# Nanobody swaps at the surface of a DUF4446 domain-containing protein

The nanobody covered a surface of the target, a DUF4446 domain-containing protein, made up of a hydrophobic loop, neighbouring strands and loops, and the acidic start of a helix.

Target sequence: MFNLFRKNKKEPENLEGVLKKLKILEVNLGELSRELEELKAQSRLFFKKVGFIRYNPFLGVGGDQSFSLALLDENNDGIVITSLFSREGNRVYAKTVEKGQSSYPLSEEEKQAIEKAKGS

Starting nanobody: QVQLVESGGGLVQAGGSLRLSCAASGSIFEIIGMGWYRQAPGKQREVVATSLSEDDLNYADSVKGRFTISRDNDKNTVDLQMNNLKPEDTADYYCRAFVELEDGQMGDYWGQGTQVTVSS

Predicted structure:
């Protein structure tokens, strides 16, 4: 142990080994940084922002079985899905969302779902 | 696009009657449901009566037996006959419709409202 800290006339193998390991760590750190930046760039397109609203838009049979669900990425791009439950069955439709808005008319519940997703 | 136009609001004495009408116009393939909502000063908007079809009619407990909703699918109208009006019925009344558009999209539309004032 103590002999490893003494310098001799030649550069110690332990010092050379430490310097080589430091170089490997620097390379690995650079690779990890690059991979992290790439993952961060990709994650901007993930649908990680979710808003969900259950409701009953009409009086009648059933509870709040209708819903609106917004799925957005970091740019607030994505979709909003609405399921409208009625006695005659279930109707499901979706609208595109771009920057938190849609070219289709949005219901109040669809707007609320989008706002919840933006805040999530 | 779809437009809802309400009419028939006004001032009436307690115990009196009013008939509200709502006409839907535009690029309508099918009306899924129509209904009447109201909002009194300082209160949240509440559902009054809904129609999922001409024969599927539902009412809030506070108006049951006094109000009658009727829907005409040929004219795309929904009417609200309000009888035995009380000061508590004073509110802005709004028509709402869930509509399948001719392009296959689903829309949720509100009228601009009509004021009903019931004096004691």
């Amino acid at each position: 142990m103590f002999n490893l800290f003494r310098k001799n006339k030649k550069e110690p193998e332990n010092l050379e080994g430490v310097l080589k390991k430091l170089k490997i760590l620097e390379v690995n750190l650079g690779e990890l940084s690059r991979e992290l930046e790439e993952l961060k760039a990709q994650s901007r397109l993930f649908f990680k922002k979710v808003g969900f609203i259950r409701y009953n838009p009409f009086l009648g049979v059933g509870g709040d079985q209708s819903f609106s669900l917004a799925l957005l990425d970091e740019n607030n791009d994505g979709i909003v899905i609405t399921s409208l439950f009625s006695r005659e069955g279930n109707r499901v439709y979706a609208k595109t969302v771009e920057k938190g808005q849609s070219s289709y008319p949005l219901s109040e519940e669809e707007k609320q779902a989008i706002e919840k997703a933006k805040g999530s | 696009q779809v437009q809802l136009v309400e009419s028939g609001g006004g001032l009436v004495q307690a115990g009196g009657s009013l008939r509200l009408s709502c006409a839907a116009s535009g690029s309508i393939f099918e009306i899924i449901g129509m209904g009447w909502y109201r909002q009194a000063p300082g209160k949240q908007r509440e559902v009054v009566a809904t129609s999922l079809s001409e024969d599927d009619l539902n009412y809030a407990d506070s108006v049951k037996g006094r109000f009658t909703i009727s829907r005409d699918n040929d004219k795309n109208t929904v009417d609200l006959q309000m009888n035995n009006l009380k000061p508590e019925d004073t509110a802005d009344y709004y028509c709402r419709a869930f509509v399948e558009l001719e392009d296959g999209q689903m829309g949720d539309y509100w009228g601009q409202g009509t004021q009903v004032t019931v004096s004691s």

Nothing was measured in a laboratory: the structures were predicted, and each effect was judged by computation. Numbering runs sequentially along each chain, and residues belong to the binder unless marked as the target's. Each design was made from, and compared with, the best so far, called the incumbent.

## The hydrophobic loop and adjoining strands

The first design put alanine in place of Leu52 in CDR2 and isoleucine in place of Phe98 in CDR3. Both old residues lay against target Phe58, and Phe98 also met target Pro57 and Leu84. The pair scored far above the start and became the incumbent. Both smaller residues still touched target Phe58, while Ile32 reached target Leu84. Less bulk may have let the loop settle more comfortably.

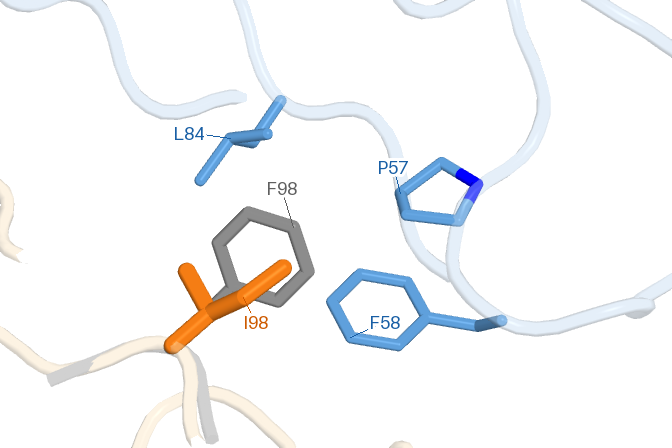
Isoleucine (orange) in place of Phe98 (gray), with target Pro57, Phe58 and Leu84 (blue). These views use one predicted model apiece and draw its polar contacts as dashes; some don't hold up in repeat predictions, and the text doesn't count them.

Next came leucine in place of Ile32 and phenylalanine in place of Gly33, both in CDR1, with aspartate in place of Glu100 in CDR3. Ile32 had contacted target Leu84, Arg91 and Tyr93, Gly33 had grazed target Phe58, and Glu100 had bonded to target Arg91 and Tyr93. This design scored far below the incumbent. It could not be placed reliably, so crowding at position 33 and aspartate's shorter reach remained conjectures.

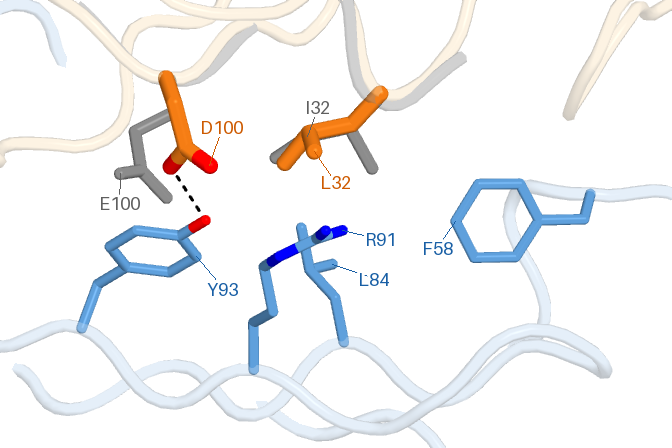
Leucine in place of Ile32 and aspartate in place of Glu100, with target Phe58, Leu84, Arg91 and Tyr93.

Three neighbours of target Phe58 then changed: alanine in place of Gly33, leucine in place of Ala52 and tryptophan in place of Ile98. The set was predicted to be harmful. Ala33 and Trp98 both pressed on target Phe58, while Leu52 met target Ser86 and Glu88 instead. Ile32 and Glu100 lost some packing against the strands, suggesting that the added bulk disturbed nearby contacts.

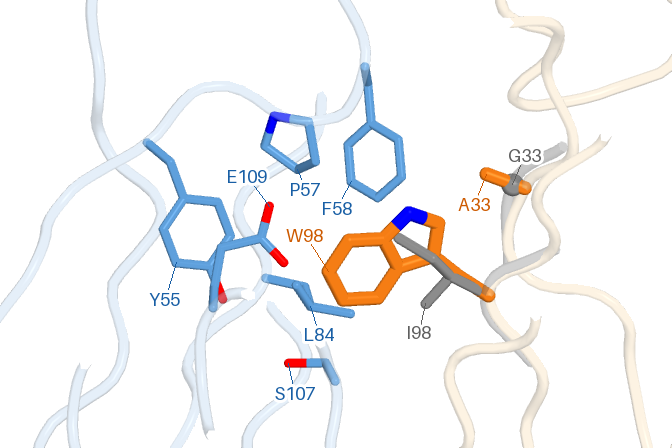
Tryptophan in place of Ile98 and alanine in place of Gly33, with target Pro57, Phe58 and Leu84.

## The loop before the helix

Another design used leucine in place of Tyr59 in CDR2 and, in CDR3, leucine in place of Asp103 and threonine in place of Gly107. Tyr59 had brushed target Leu59, Asp103 had brushed target Tyr104, and Gly107 had no steady partner. Predicted to be helpful, all three were carried forward. Thr107 rested on target Pro105 and hydrogen-bonded to the backbone of target Pro105 and Ser107. Neither leucine gained contacts, making threonine the likeliest contributor, though it was not tested alone.

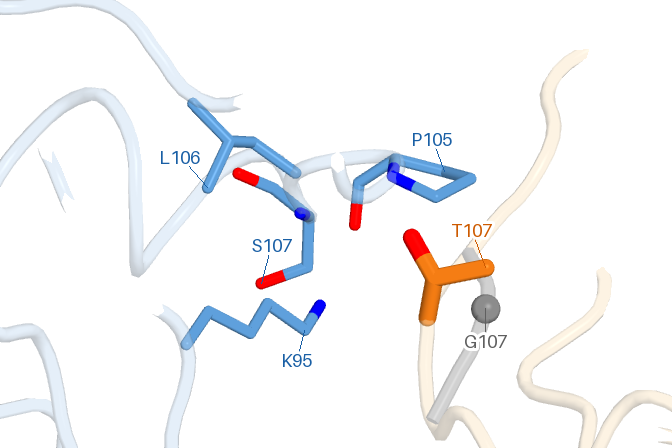
Threonine in place of Gly107, with target Lys95, Pro105, Leu106 and Ser107.

## The hydrophobic loop and its polar surroundings

Valine in place of Ile32 was combined with threonine in place of Ser51 and glutamine in place of Asp56, the latter two in CDR2. Ile32 had touched target Leu84 and Arg91, Ser51 had skimmed target Phe58, and Asp56 had formed a salt bridge with target Arg87. The result scored below the incumbent. Val32 kept only target Arg91, neutral Gln56 merely leaned on target Arg87, and Met106 lost target Thr82. These losses may have added up.

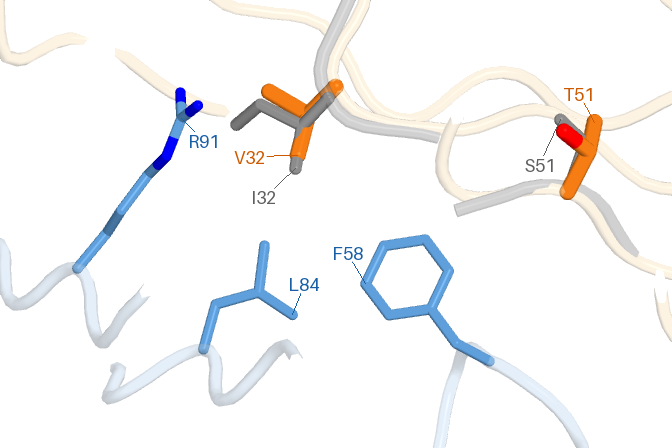
Valine in place of Ile32 and threonine in place of Ser51, with target Phe58, Leu84 and Arg91.

Valine in place of Gly33 and threonine in place of Ser51 altered two residues that scarcely reached target Phe58. The pair was predicted to be harmless but no better, and the incumbent stayed. Val33 and Ile32 now packed against that ring while Thr50 left it, possibly an even trade.

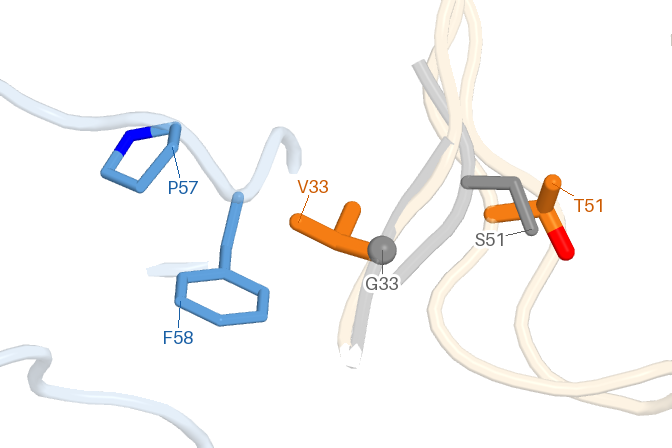
Valine in place of Gly33 and threonine in place of Ser51, with target Pro57 and Phe58.

The following design had glycine in place of Ser51, tryptophan in place of Asn58 and glutamate in place of Asp108. Ser51 had grazed target Phe58. Asn58 in CDR2 had hydrogen-bonded to the backbone of target Leu59, and Asp108 in CDR3 to that of target Glu108. It scored far below the incumbent. No dependable arrangement emerged, although disruption of these backbone bonds was a plausible cause.

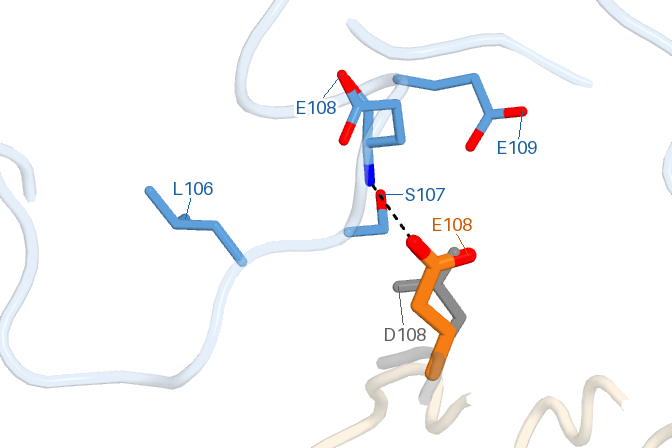
Glutamate in place of Asp108, with target Leu106, Ser107, Glu108 and Glu109.

Tyrosine in place of Gly33 came with proline in place of Ala52. The glycine had lightly touched target Phe58, and the alanine had packed against it. The prediction was that this was very harmful. Tyr33 bonded to the backbone of target Pro57, but Ile98 lost that residue and Ile32 lost target Leu84. The large ring may have displaced its neighbours, or proline may have strained CDR2.

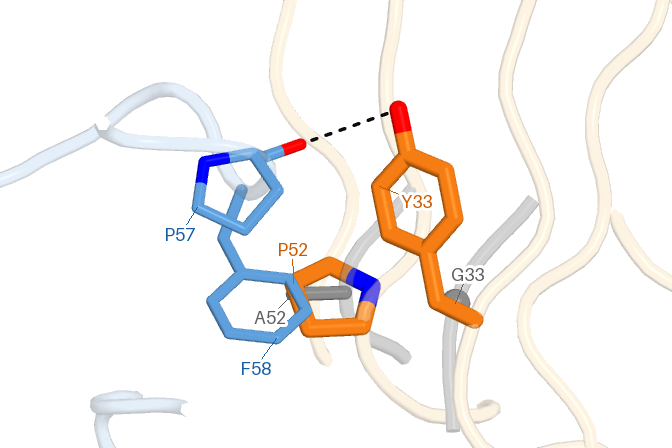
Tyrosine in place of Gly33 and proline in place of Ala52, with target Pro57 and Phe58.

Methionine in place of Gly33, beside target Phe58, was paired with glutamine in place of Thr107, which had bonded to target Pro105 and Ser107. Together they scored far below the incumbent. Met33 lay against target Phe58, but Gln107 made neither of threonine's backbone bonds, and Asp108 lost its own. Glutamine was perhaps too long for this close approach, and methionine's bulk may also have mattered.

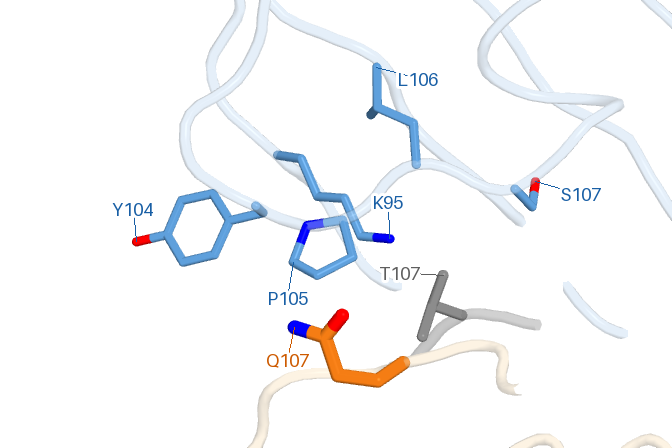
Glutamine in place of Thr107, with target Tyr104, Pro105, Leu106 and Ser107.

Leucine in place of Ile32, phenylalanine in place of Thr50 and aspartate in place of Leu103 were tried together. Ile32 had contacted target Leu84 and Arg91, and Leu103 had no steady partner. Thr50 in CDR2 had touched target Phe58 and Leu59, bonding to the latter's backbone. This design scored above the incumbent and replaced it. Phe50 covered both loop residues, Leu32 kept target Arg91, and Gln105 gained a bond to the backbone of target Ala94. An aromatic ring on the hydrophobic loop may have helped offset the loss of Thr50's bond and Asp56's salt bridge.

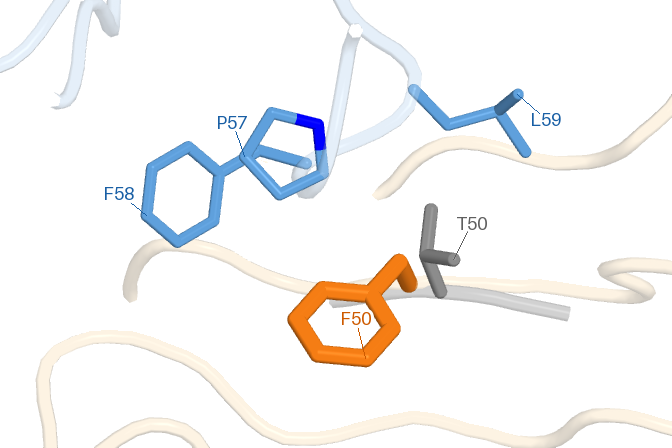
Phenylalanine in place of Thr50, with target Pro57, Phe58 and Leu59.

## The strands and charged edges

Phenylalanine in place of Leu32 was joined by aspartate in place of Ser53 and tryptophan in place of binder Leu59, both in CDR2. The old residues had, respectively, rested on target Arg91, hydrogen-bonded to target Glu88 and brushed target Leu59. The combination was predicted to be very harmful. Asp53 faced the like charge of target Glu88, and although Phe32 reached target Phe58, Glu30 lost its salt bridge to target Arg91. Repulsion and CDR1 crowding were both plausible.

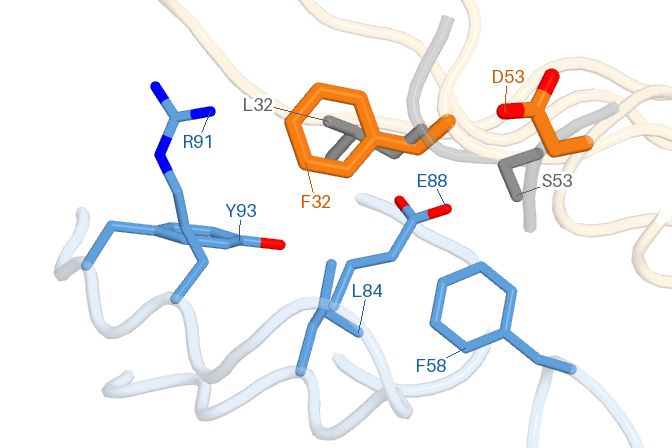
Phenylalanine in place of Leu32 and aspartate in place of Ser53, with target Phe58, Glu88, Arg91 and Tyr93.

Leucine in place of Asn58 accompanied valine in place of Met106 in CDR3. Asn58 had bonded to the backbone of target Phe58, and Met106 had stretched across target Thr82, Leu84, Tyr93 and Ser107. The design scored far below the incumbent. Of those four, Val106 reached only target Tyr93, though its backbone bond to target Lys95 survived. Valine's short reach and leucine's lack of a hydrogen-bonding side chain were both likely costs.

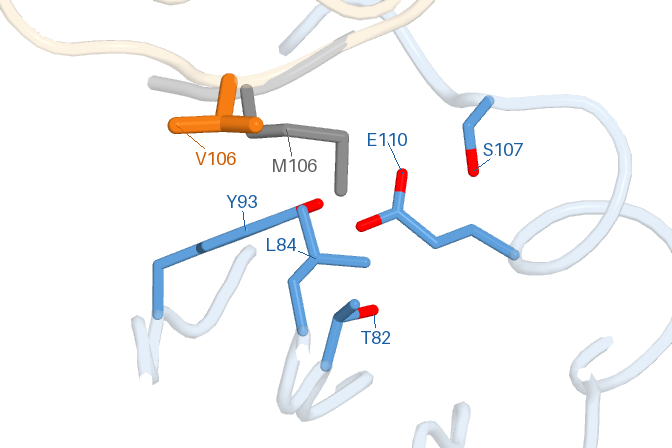
Valine in place of Met106, with target Thr82, Leu84, Tyr93 and Ser107.

A further design placed valine in place of binder Leu59, phenylalanine in place of Ile98 and asparagine in place of Asp108. The first two old residues had only skimmed the target. Asp108 had touched target Ser107 and bonded to the backbone of target Glu108, close to acidic target Glu109. These swaps were predicted to be strongly harmful. Removing a like charge was not enough to carry the set, and no reliable structure showed why.

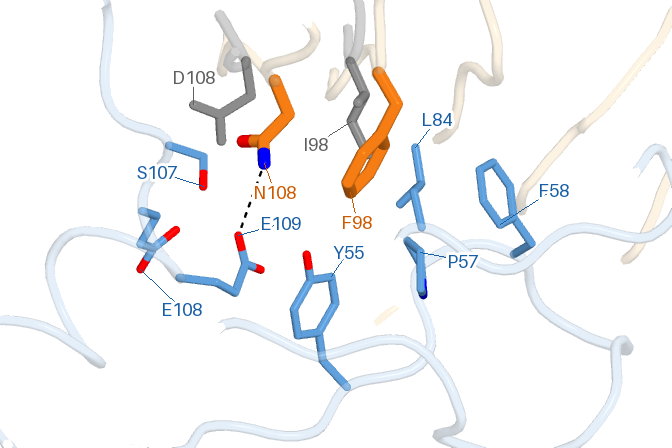
Asparagine in place of Asp108 and phenylalanine in place of Ile98, with target Phe58, Ser107, Glu108 and Glu109.

Phenylalanine in place of Leu32 returned, with isoleucine in place of Gly33 and glutamate in place of Asp56. Leu32 had lain on target Arg91, while Gly33 and Asp56 had just reached target Phe58 and Arg87, respectively. The trio scored far below the incumbent. The nanobody shifted, bringing Ile33 to target Tyr55 and parting Ala52 and Asn58 from target Phe58. Two enlarged CDR1 residues may have forced the move.

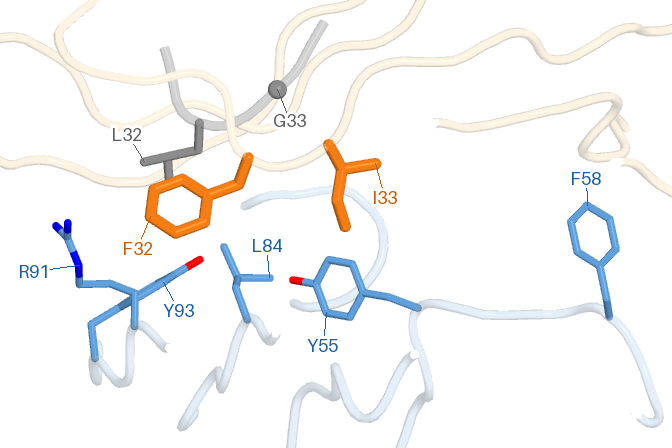
Phenylalanine in place of Leu32 and isoleucine in place of Gly33, with target Tyr55, Phe58, Leu84 and Arg91.

Tyrosine in place of Ser53, valine in place of binder Leu59 and threonine in place of Arg96 followed. Ser53 had bonded to target Glu88, the leucine had grazed target Leu59, and Arg96 in CDR3 had formed a salt bridge with target Glu109. The predicted harm was large. The complex was too uncertain to interpret, but losing a positive charge beside the acidic helix could have contributed.

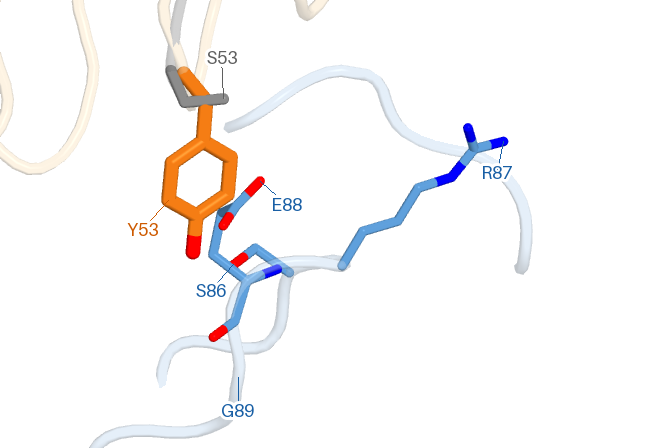
Tyrosine in place of Ser53, laid onto the incumbent's pose, with target Ser86, Arg87, Glu88 and Gly89.

## The two flanking loops

Threonine in place of Phe50 and glycine in place of Thr107 restored two starting residues. Phe50 had covered target Phe58 and Leu59, and Thr107 had touched target Pro105 and bonded to the backbone of target Leu106. The pair scored below the incumbent. Thr50 regained its backbone bond, but Gly107 held no steady contact and Met106 lost target Leu84 and Ser107. This supported Phe50 and Thr107 jointly without separating their effects.

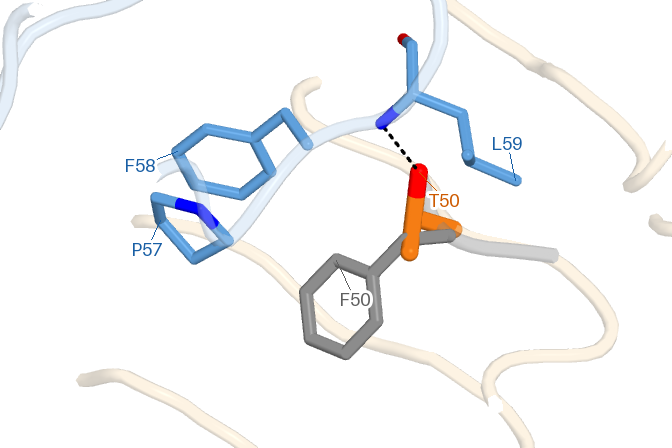
Threonine in place of Phe50, with target Pro57, Phe58 and Leu59.

## The whole interface

The best design came from the tenth set of swaps and differed from the start by carrying Leu32, Phe50, Ala52, Leu59, Ile98 and Thr107. It scored far above the starting nanobody, with a confidently predicted interface.

Its sequence: QVQLVESGGGLVQAGGSLRLSCAASGSIFEILGMGWYRQAPGKQREVVAFSASEDDLNLADSVKGRFTISRDNDKNTVDLQMNNLKPEDTADYYCRAIVELEDGQMTDYWGQGTQVTVSS

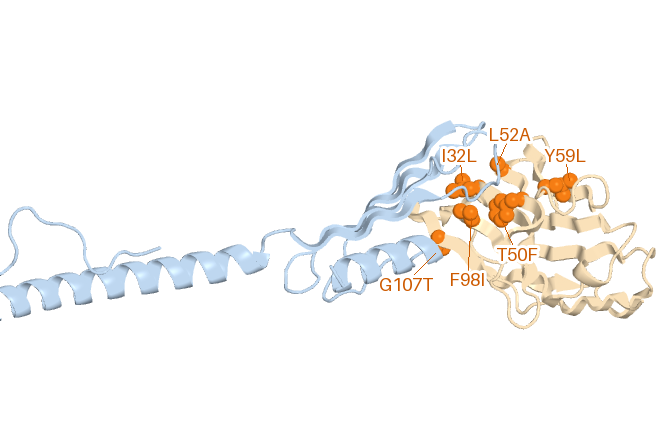
The whole complex, with the target pale blue, the binder pale orange and side chains that differ from the start as orange spheres.

Because swaps always came in groups, preferences at single positions remained inferences. Around target Phe58 and Leu59, the predictions favored an aromatic residue at 50, a small one at 52, a hydrogen-bonding asparagine at 58 and an aliphatic residue at 98. Along the strands and the loop before the helix, they favored a long, flexible methionine at 106, followed by short polar Thr107 and Asp108 bonding to the target's backbone. They also favored keeping matched charges, with Glu30 and Glu100 at target Arg91 and Arg96 at target Glu109, and keeping leucine or isoleucine at 32.

The predictions disfavored designs with anything larger than valine at 33, an aromatic ring at 32 or 98, an acid at 53 facing target Glu88, or replacements for the backbone-bonding residues at 58, 107 and 108.